Biochemist: The target is a DUF3788 family protein: MNSNENLQLKNPEVMPTREMLENILGGSYAAYEALQDALPNLEMEQEWQWYTPYKAWFARGQHFWTTKRGTKKEKTLYWLYVYEGYFSVAIWFKEKNRMELLNANVSEKTKQLIGDADTMGKLPTFPVVFDIKTIEPLTEIYELLDCKKRLER

The starting design is a 91-residue minibinder: SKEVEDLLDVLFDFLGEEFSGIPKHLFKRFARIARRIVRKAARAHPEKLYEKKILFVPQAVEFLEELRELSDEEFEEFLDAEDDGPDDDDN

The two are predicted to dock like this:
Amino acid sequence: MNSNENLQLKNPEVMPTREMLENILGGSYAAYEALQDALPNLEMEQEWQWYTPYKAWFARGQHFWTTKRGTKKEKTLYWLYVYEGYFSVAIWFKEKNRMELLNANVSEKTKQLIGDADTMGKLPTFPVVFDIKTIEPLTEIYELLDCKKRLER
Amino acid sequence: SKEVEDLLDVLFDFLGEEFSGIPKHLFKRFARIARRIVRKAARAHPEKLYEKKILFVPQAVEFLEELRELSDEEFEEFLDAEDDGPDDDDN
């Protein structure tokens, strides 16, 4: 089955609401809420945007900071997609950082995800993707978000 | 049919609107290289194309966000390293 066909949040006129997410995610909503509750401590904000190529709303978790020269910066740290009963979090990394990520404080299963992640052809980035139904993967997601902040400023 | 070409067209039209701050000639050159890479991947592993379709726009957005922090010269150096063919649209 093509995962794009199960993508939720398909109404461009309605930005996702808490009630919509509770209904769609069901039991996995607790994990979504835990992620949202963690964002302030990670110095992150989440924004929803309509993506025409997929005809769906995606979320991006973004980090905002000001450089030493006073320039305001923003960086996407994760992408979030909503399916019936679960959501996915994808964290993109630069290929040049793959070896350091393989030494991160994460489980062997997560190191397998890092090692097996493909660039799209020779593009210099790759995604680490978590399909989330429970809070269990969130600790490693937070570790990887911190890695991305450190490795990519 | 050639669903891959239609996907690439929609994808790069969207990306061109999202990343209007990149010099147009550099974005065109990037897009040509990226299309070539995706076509090659789609021919070698068509099953992965269906599996990873959701990741195409985020992949390109992440890549373009990184390139936006480069100087034009650094961006051209990167494109030269990835491009092994001539193109009339380089400028």

Where do they meet?

Structural biologist: Binder helix 3 lies across the target's aromatic residues Y51, Y54, W79, Y81 and W92, with target R60, K75, K94 and K148 nearby. Helix 1 meets target P53, while helices 2 and 4 reach the target loop from M120 to P124. Every structure and binding effect discussed here is computed rather than measured.

Biochemist: Binder E65, in helix 3, forms a salt bridge with target R60 and a hydrogen bond with T76. Does E65R make the binder stick better?

Structural biologist: No, predicted binding is far worse. The mutant cannot be placed reliably on the target, probably because arginine turns attraction to target R60 into repulsion. The start remains our reference, the design each change builds on.

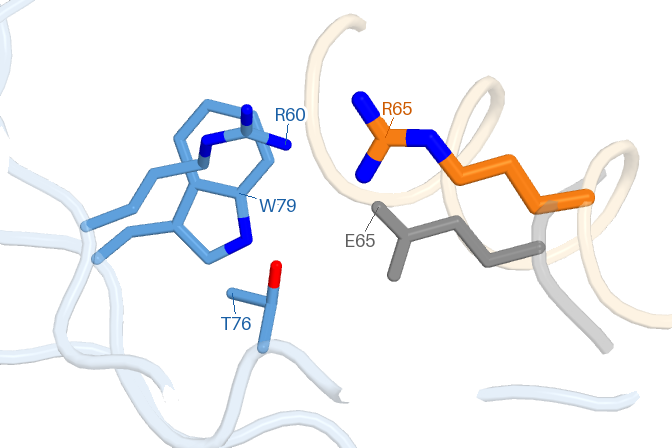
E65R overlaid on the starting pose near target R60, T76 and W79, with the old side chain gray, the new one orange and target residues blue. These views use one predicted model apiece and draw its polar contacts as dashes; the discussion ignores those that don't recur across predictions.

Biochemist: Binder L7, in helix 1, has no consistent target contact. Does L7F do anything to binding?

Structural biologist: Yes, it greatly strengthens predicted binding. The ring rests against target P53 and Y54, apparently spanning a gap that leucine leaves open. This mutant becomes the reference.

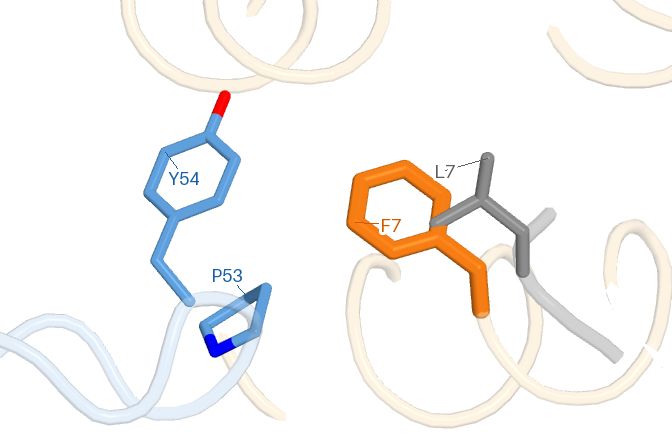
L7F beside target P53 and Y54.

Biochemist: How does F7I look, replacing that ring against target P53 and Y54?

Structural biologist: Poor; modelled binding deteriorates sharply. Isoleucine, like leucine, makes no lasting contact, so being hydrophobic seems insufficient without the ring's reach and flat face.

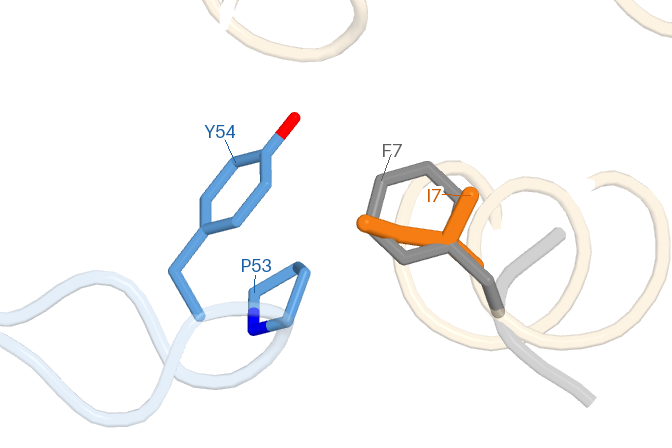
F7I beside target P53 and Y54.

Biochemist: Binder F14, in helix 1, lies against target Y51 and P53. Sort F14Y: stronger binder, weaker binder, or no change?

Structural biologist: Weaker, by prediction. Tyrosine keeps those contacts and adds a hydrogen bond to target Q49, which may not repay the cost of taking its hydroxyl out of water.

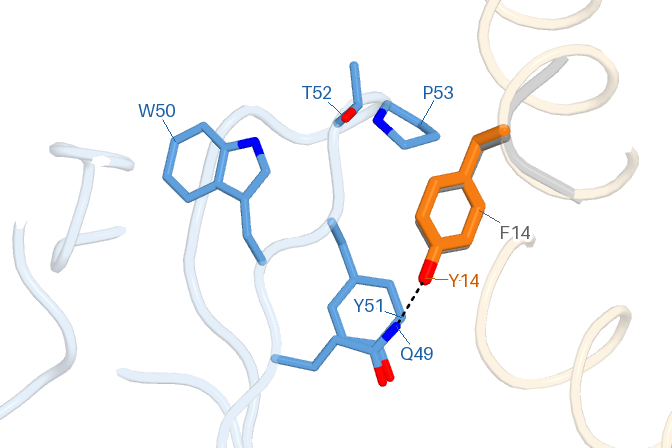
F14Y near target Q49, Y51 and P53.

Biochemist: Binder V57, in helix 3, nestles among target Y51, P53 and Y54, with a backbone hydrogen bond to Y54. Does V57W improve binding?

Structural biologist: No, it makes predicted binding worse. Tryptophan reaches target W79 but gives up Y54, and binder F7 and F14 lose packing. Its bulk probably crowds helix 1 away.

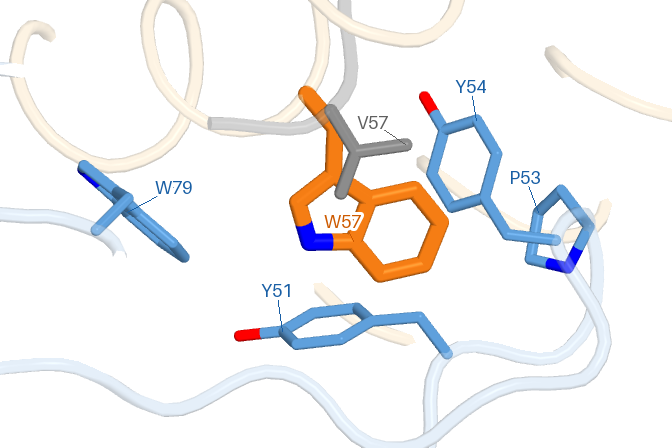
V57W among target Y51, P53, Y54 and W79.

Biochemist: Binder I37, in helix 2, touches target G121 and L123. Does I37T have any effect?

Structural biologist: Not really, it is predicted to be neutral. Threonine still touches target G121 and trades the L123 contact for a hydrogen bond to the K122 backbone, perhaps an even exchange. The reference keeps isoleucine.

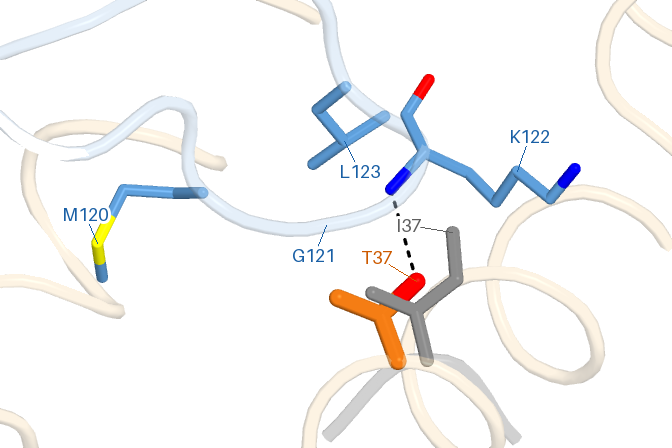
I37T beside target M120, G121, K122 and L123.

Biochemist: Binder E66, in helix 3, forms salt bridges with target K75 and K94, though it sits near the like-charged E152. How does E66W look?

Structural biologist: Poor; computed binding declines. Tryptophan only grazes target K94, and losing the salt bridges likely outweighs any relief from repulsion.

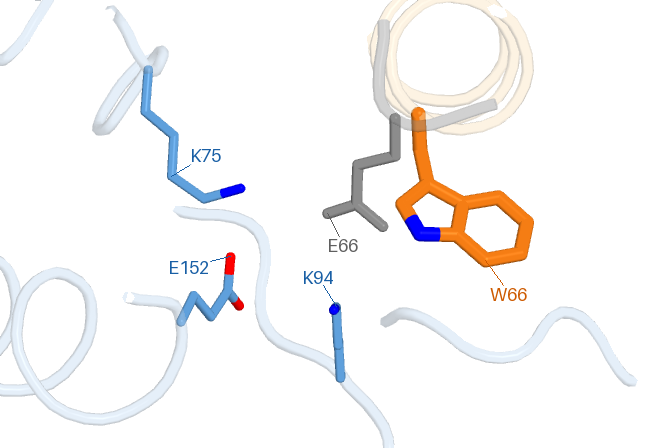
E66W near target K75, K94 and E152.

Biochemist: Back to binder V57, among target Y51, P53 and Y54. Is V57A stronger, weaker or unchanged?

Structural biologist: Much weaker, in the prediction. Alanine touches only target Y54, and binder positions 54 and 57 lose their backbone hydrogen bonds to it. With tryptophan also unfavorable, this spot seems to suit something of valine's size.

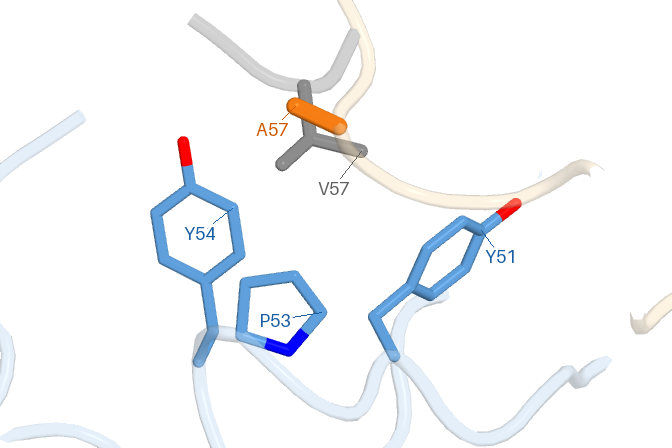
V57A among target Y51, P53 and Y54.

Biochemist: Binder F14 meets target Y51 and P53, and binder V61, in helix 3, meets target W79. Do F14Y and V61M together make it stick better?

Structural biologist: No, predicted binding is far worse. Both keep their partners, but binder L55, Q59 and E62 lose interactions along helix 3. The drop exceeds that of F14Y alone, suggesting that methionine adds a cost, at least in this pairing.

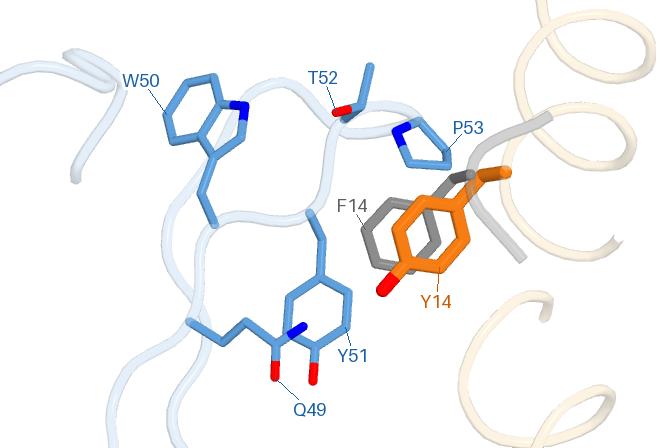
F14Y, from the double mutant, near target Q49, Y51 and P53.

Biochemist: Binder I54, in helix 3, sits against target L7, Y54, F58 and Y81, with a backbone hydrogen bond to Y54. Does I54N do anything?

Structural biologist: Yes, it weakens modelled binding. Only packing against target Y54 survives. A small polar amide is probably a poor match for this hydrophobic cluster.

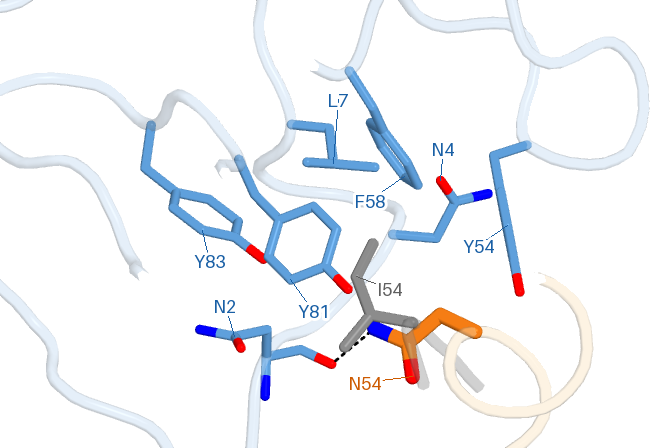
I54N among target L7, Y54, F58 and Y81.

Biochemist: How does I54Y look in that same cluster, together with E51M? Binder E51, also in helix 3, just brushes target M1 and N2.

Structural biologist: Poor; predicted binding falls steeply. Methionine finds no stable partner, while the new tyrosine reaches target Y83 but loses F58 and the backbone hydrogen bond. The ring may fit badly, though neither change is isolated.

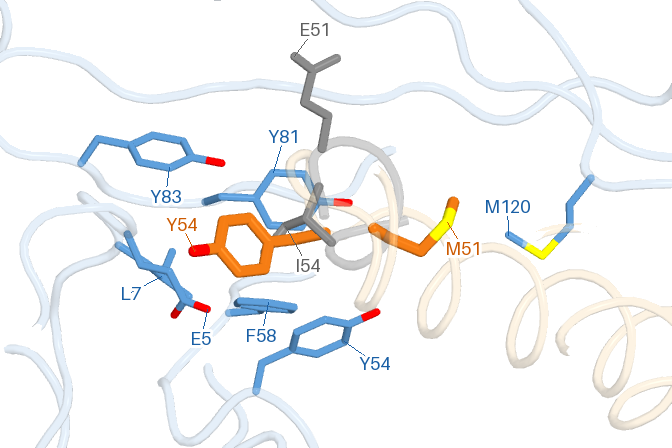
I54Y and E51M near target L7, Y54, F58, Y81 and Y83.

Biochemist: Binder E82, in helix 4, makes only glancing contact with target K122. Which bin for E82V: stronger, weaker or no change?

Structural biologist: Stronger, as computed. Valine settles against target K122 and L123, and binder Y50 gains contacts with target N2, N4 and Y83, although some other helix 3 contacts go. A nonpolar side chain may suit the leucine and the lysine's hydrocarbon stem. The reference now carries L7F and E82V.

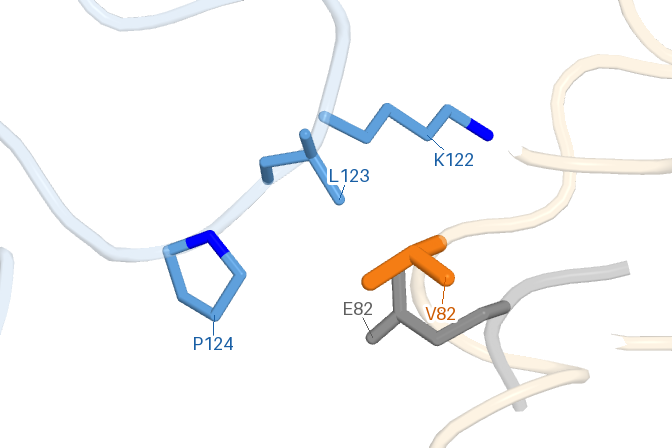
E82V beside target K122, L123 and P124.

Biochemist: In helix 3, binder F56 touches target M120. Binder E62 lies against target T76, W79 and W92, hydrogen bonding to W79 and pairing with K148. Do F56K and E62R improve binding?

Structural biologist: No, predicted binding is much worse, and no dependable bound arrangement emerges. Adding positive charge near the target's lysines is a plausible cause, but lost packing could matter too, and the changes cannot be separated.

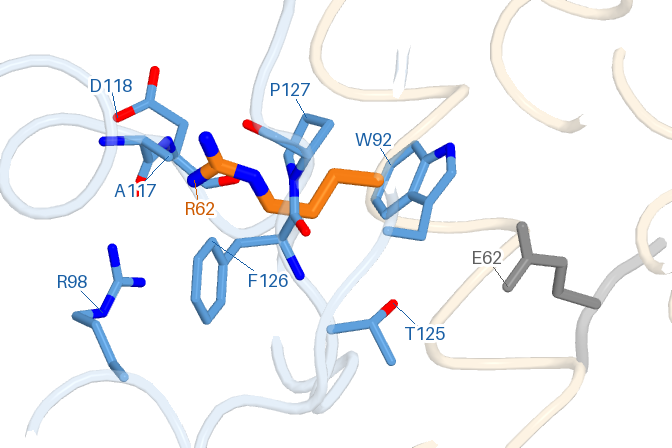
E62R, from the double mutant overlaid on the reference pose, with target W92, R98, D118 and T125.

Biochemist: Binder Y50, in helix 3, contacts target N2, S3 and N4, hydrogen bonding to Y83 and the S3 backbone. Does Y50F affect binding at all?

Structural biologist: Not really, the prediction is neutral. Phenylalanine stays against target S3 and N4 without those hydrogen bonds, suggesting they add little. The reference keeps tyrosine.

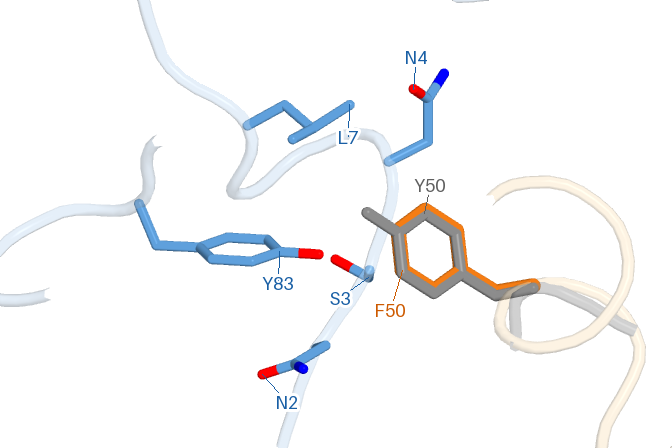
Y50F near target N2, S3, N4 and Y83.

Biochemist: Binder P58, in helix 3, rests on target Y54 and W79. How does P58W look?

Structural biologist: Poor; expected binding deteriorates. Tryptophan adds target Y51 and F58, but binder V57 loses its contact with target P53 and its backbone hydrogen bond to Y54. The large ring seems to unseat its neighbor.

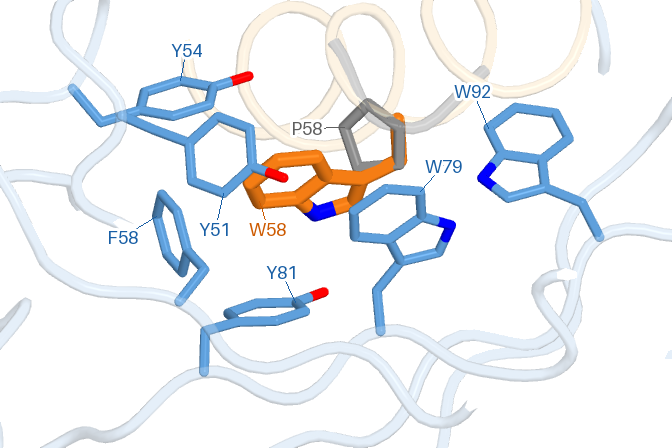
P58W among target Y51, Y54, F58 and W79.

Biochemist: Take binder E62 alone, with its hydrogen bond to target W79 and salt bridge to K148. Is E62S stronger, weaker or unchanged?

Structural biologist: Weaker, by prediction. Serine scarcely reaches target W79 and W92, and likely lacks both the length and the charge this position needs.

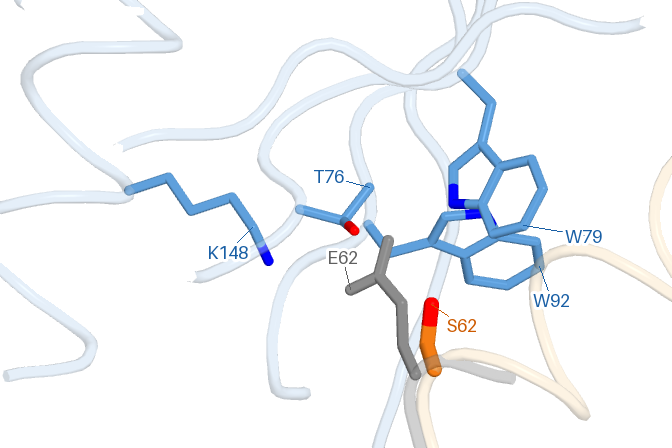
E62S near target T76, W79, W92 and K148.

Biochemist: Binder E18, in helix 1, hydrogen bonds to target Q49. Does E18K make it stick better?

Structural biologist: No, predicted binding stays roughly where it was. Lysine also bonds to target Q49, despite lying near the positive R60. Glutamine can both donate and accept hydrogen bonds, which may explain the tolerance. The reference keeps glutamate.

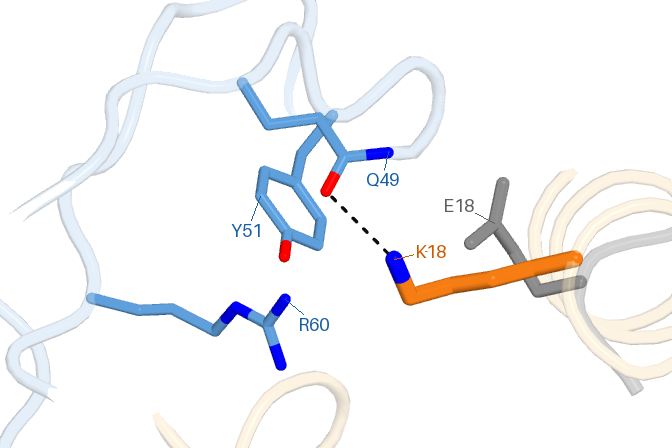
E18K near target Q49, Y51 and R60.

Biochemist: Binder L11, in helix 1, touches target P53, and binder F63, in helix 3, touches target L123, P124 and T125. Do L11S and F63L together do anything?

Structural biologist: Yes, they strengthen predicted binding, and both join the reference. Serine still meets target P53, while leucine keeps only P124. Binder V38 gains contact with target M120, and binder Q59 regains a hydrogen bond to the target T125 backbone. Smaller side chains may let the binder settle against that loop, but neither change can take the credit alone.

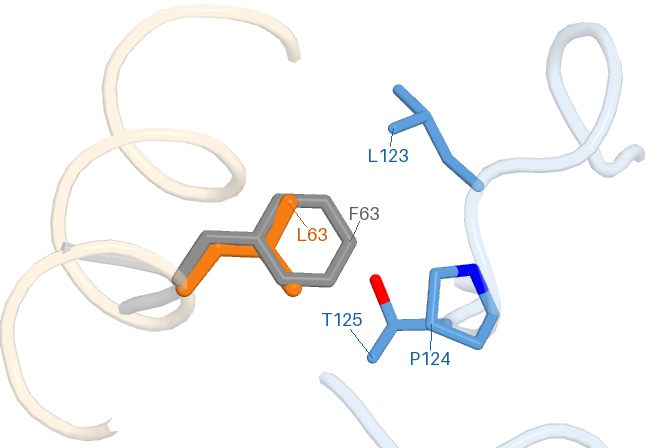
F63L, from the double mutant, beside target L123, P124 and T125.

Biochemist: Which design comes out best overall?

Structural biologist: The one carrying L7F, L11S, F63L and E82V. It is predicted to bind far better than the start, with a confidently modelled interface.

Its sequence is: SKEVEDFLDVSFDFLGEEFSGIPKHLFKRFARIARRIVRKAARAHPEKLYEKKILFVPQAVELLEELRELSDEEFEEFLDAVDDGPDDDDN

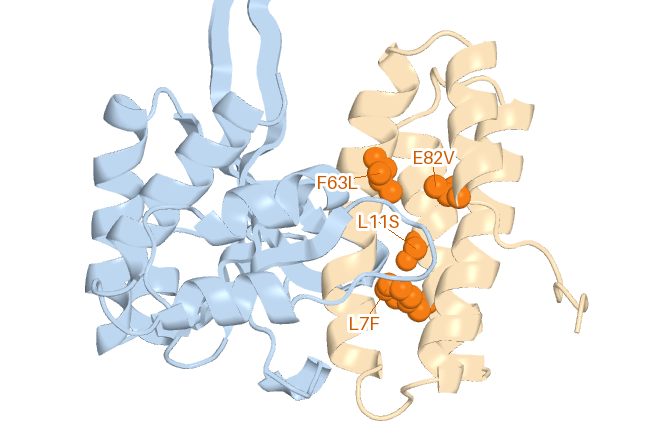
The final complex, with the target pale blue, the binder pale orange and side chains that differ from the start as orange spheres.

Biochemist: So what does this target want from a binder?

Structural biologist: The predictions favor compact nonpolar residues along binder helix 3, with I54, V57, P58 and V61 fitted to the target's aromatic surface. Further along, they favor binder glutamates at 62, 65 and 66, facing the target's lysines and R60. Helix 1 does best with phenylalanines at 7 and 14, flanking target P53. Valine at binder position 82 suits the target loop around K122, and binder S11 and L63 are favored as a pair. Binder positions 18, 37 and 50 tolerate the changes tried.

The predictions argue against removing or reversing those helix 3 charges, putting tryptophan at binder 57 or 58, shrinking 57, making 54 polar, adding a hydroxyl at 14 or losing the ring at 7. Extra bulk seems to help where it closes a gap, and to hurt where it displaces a well-seated neighbor.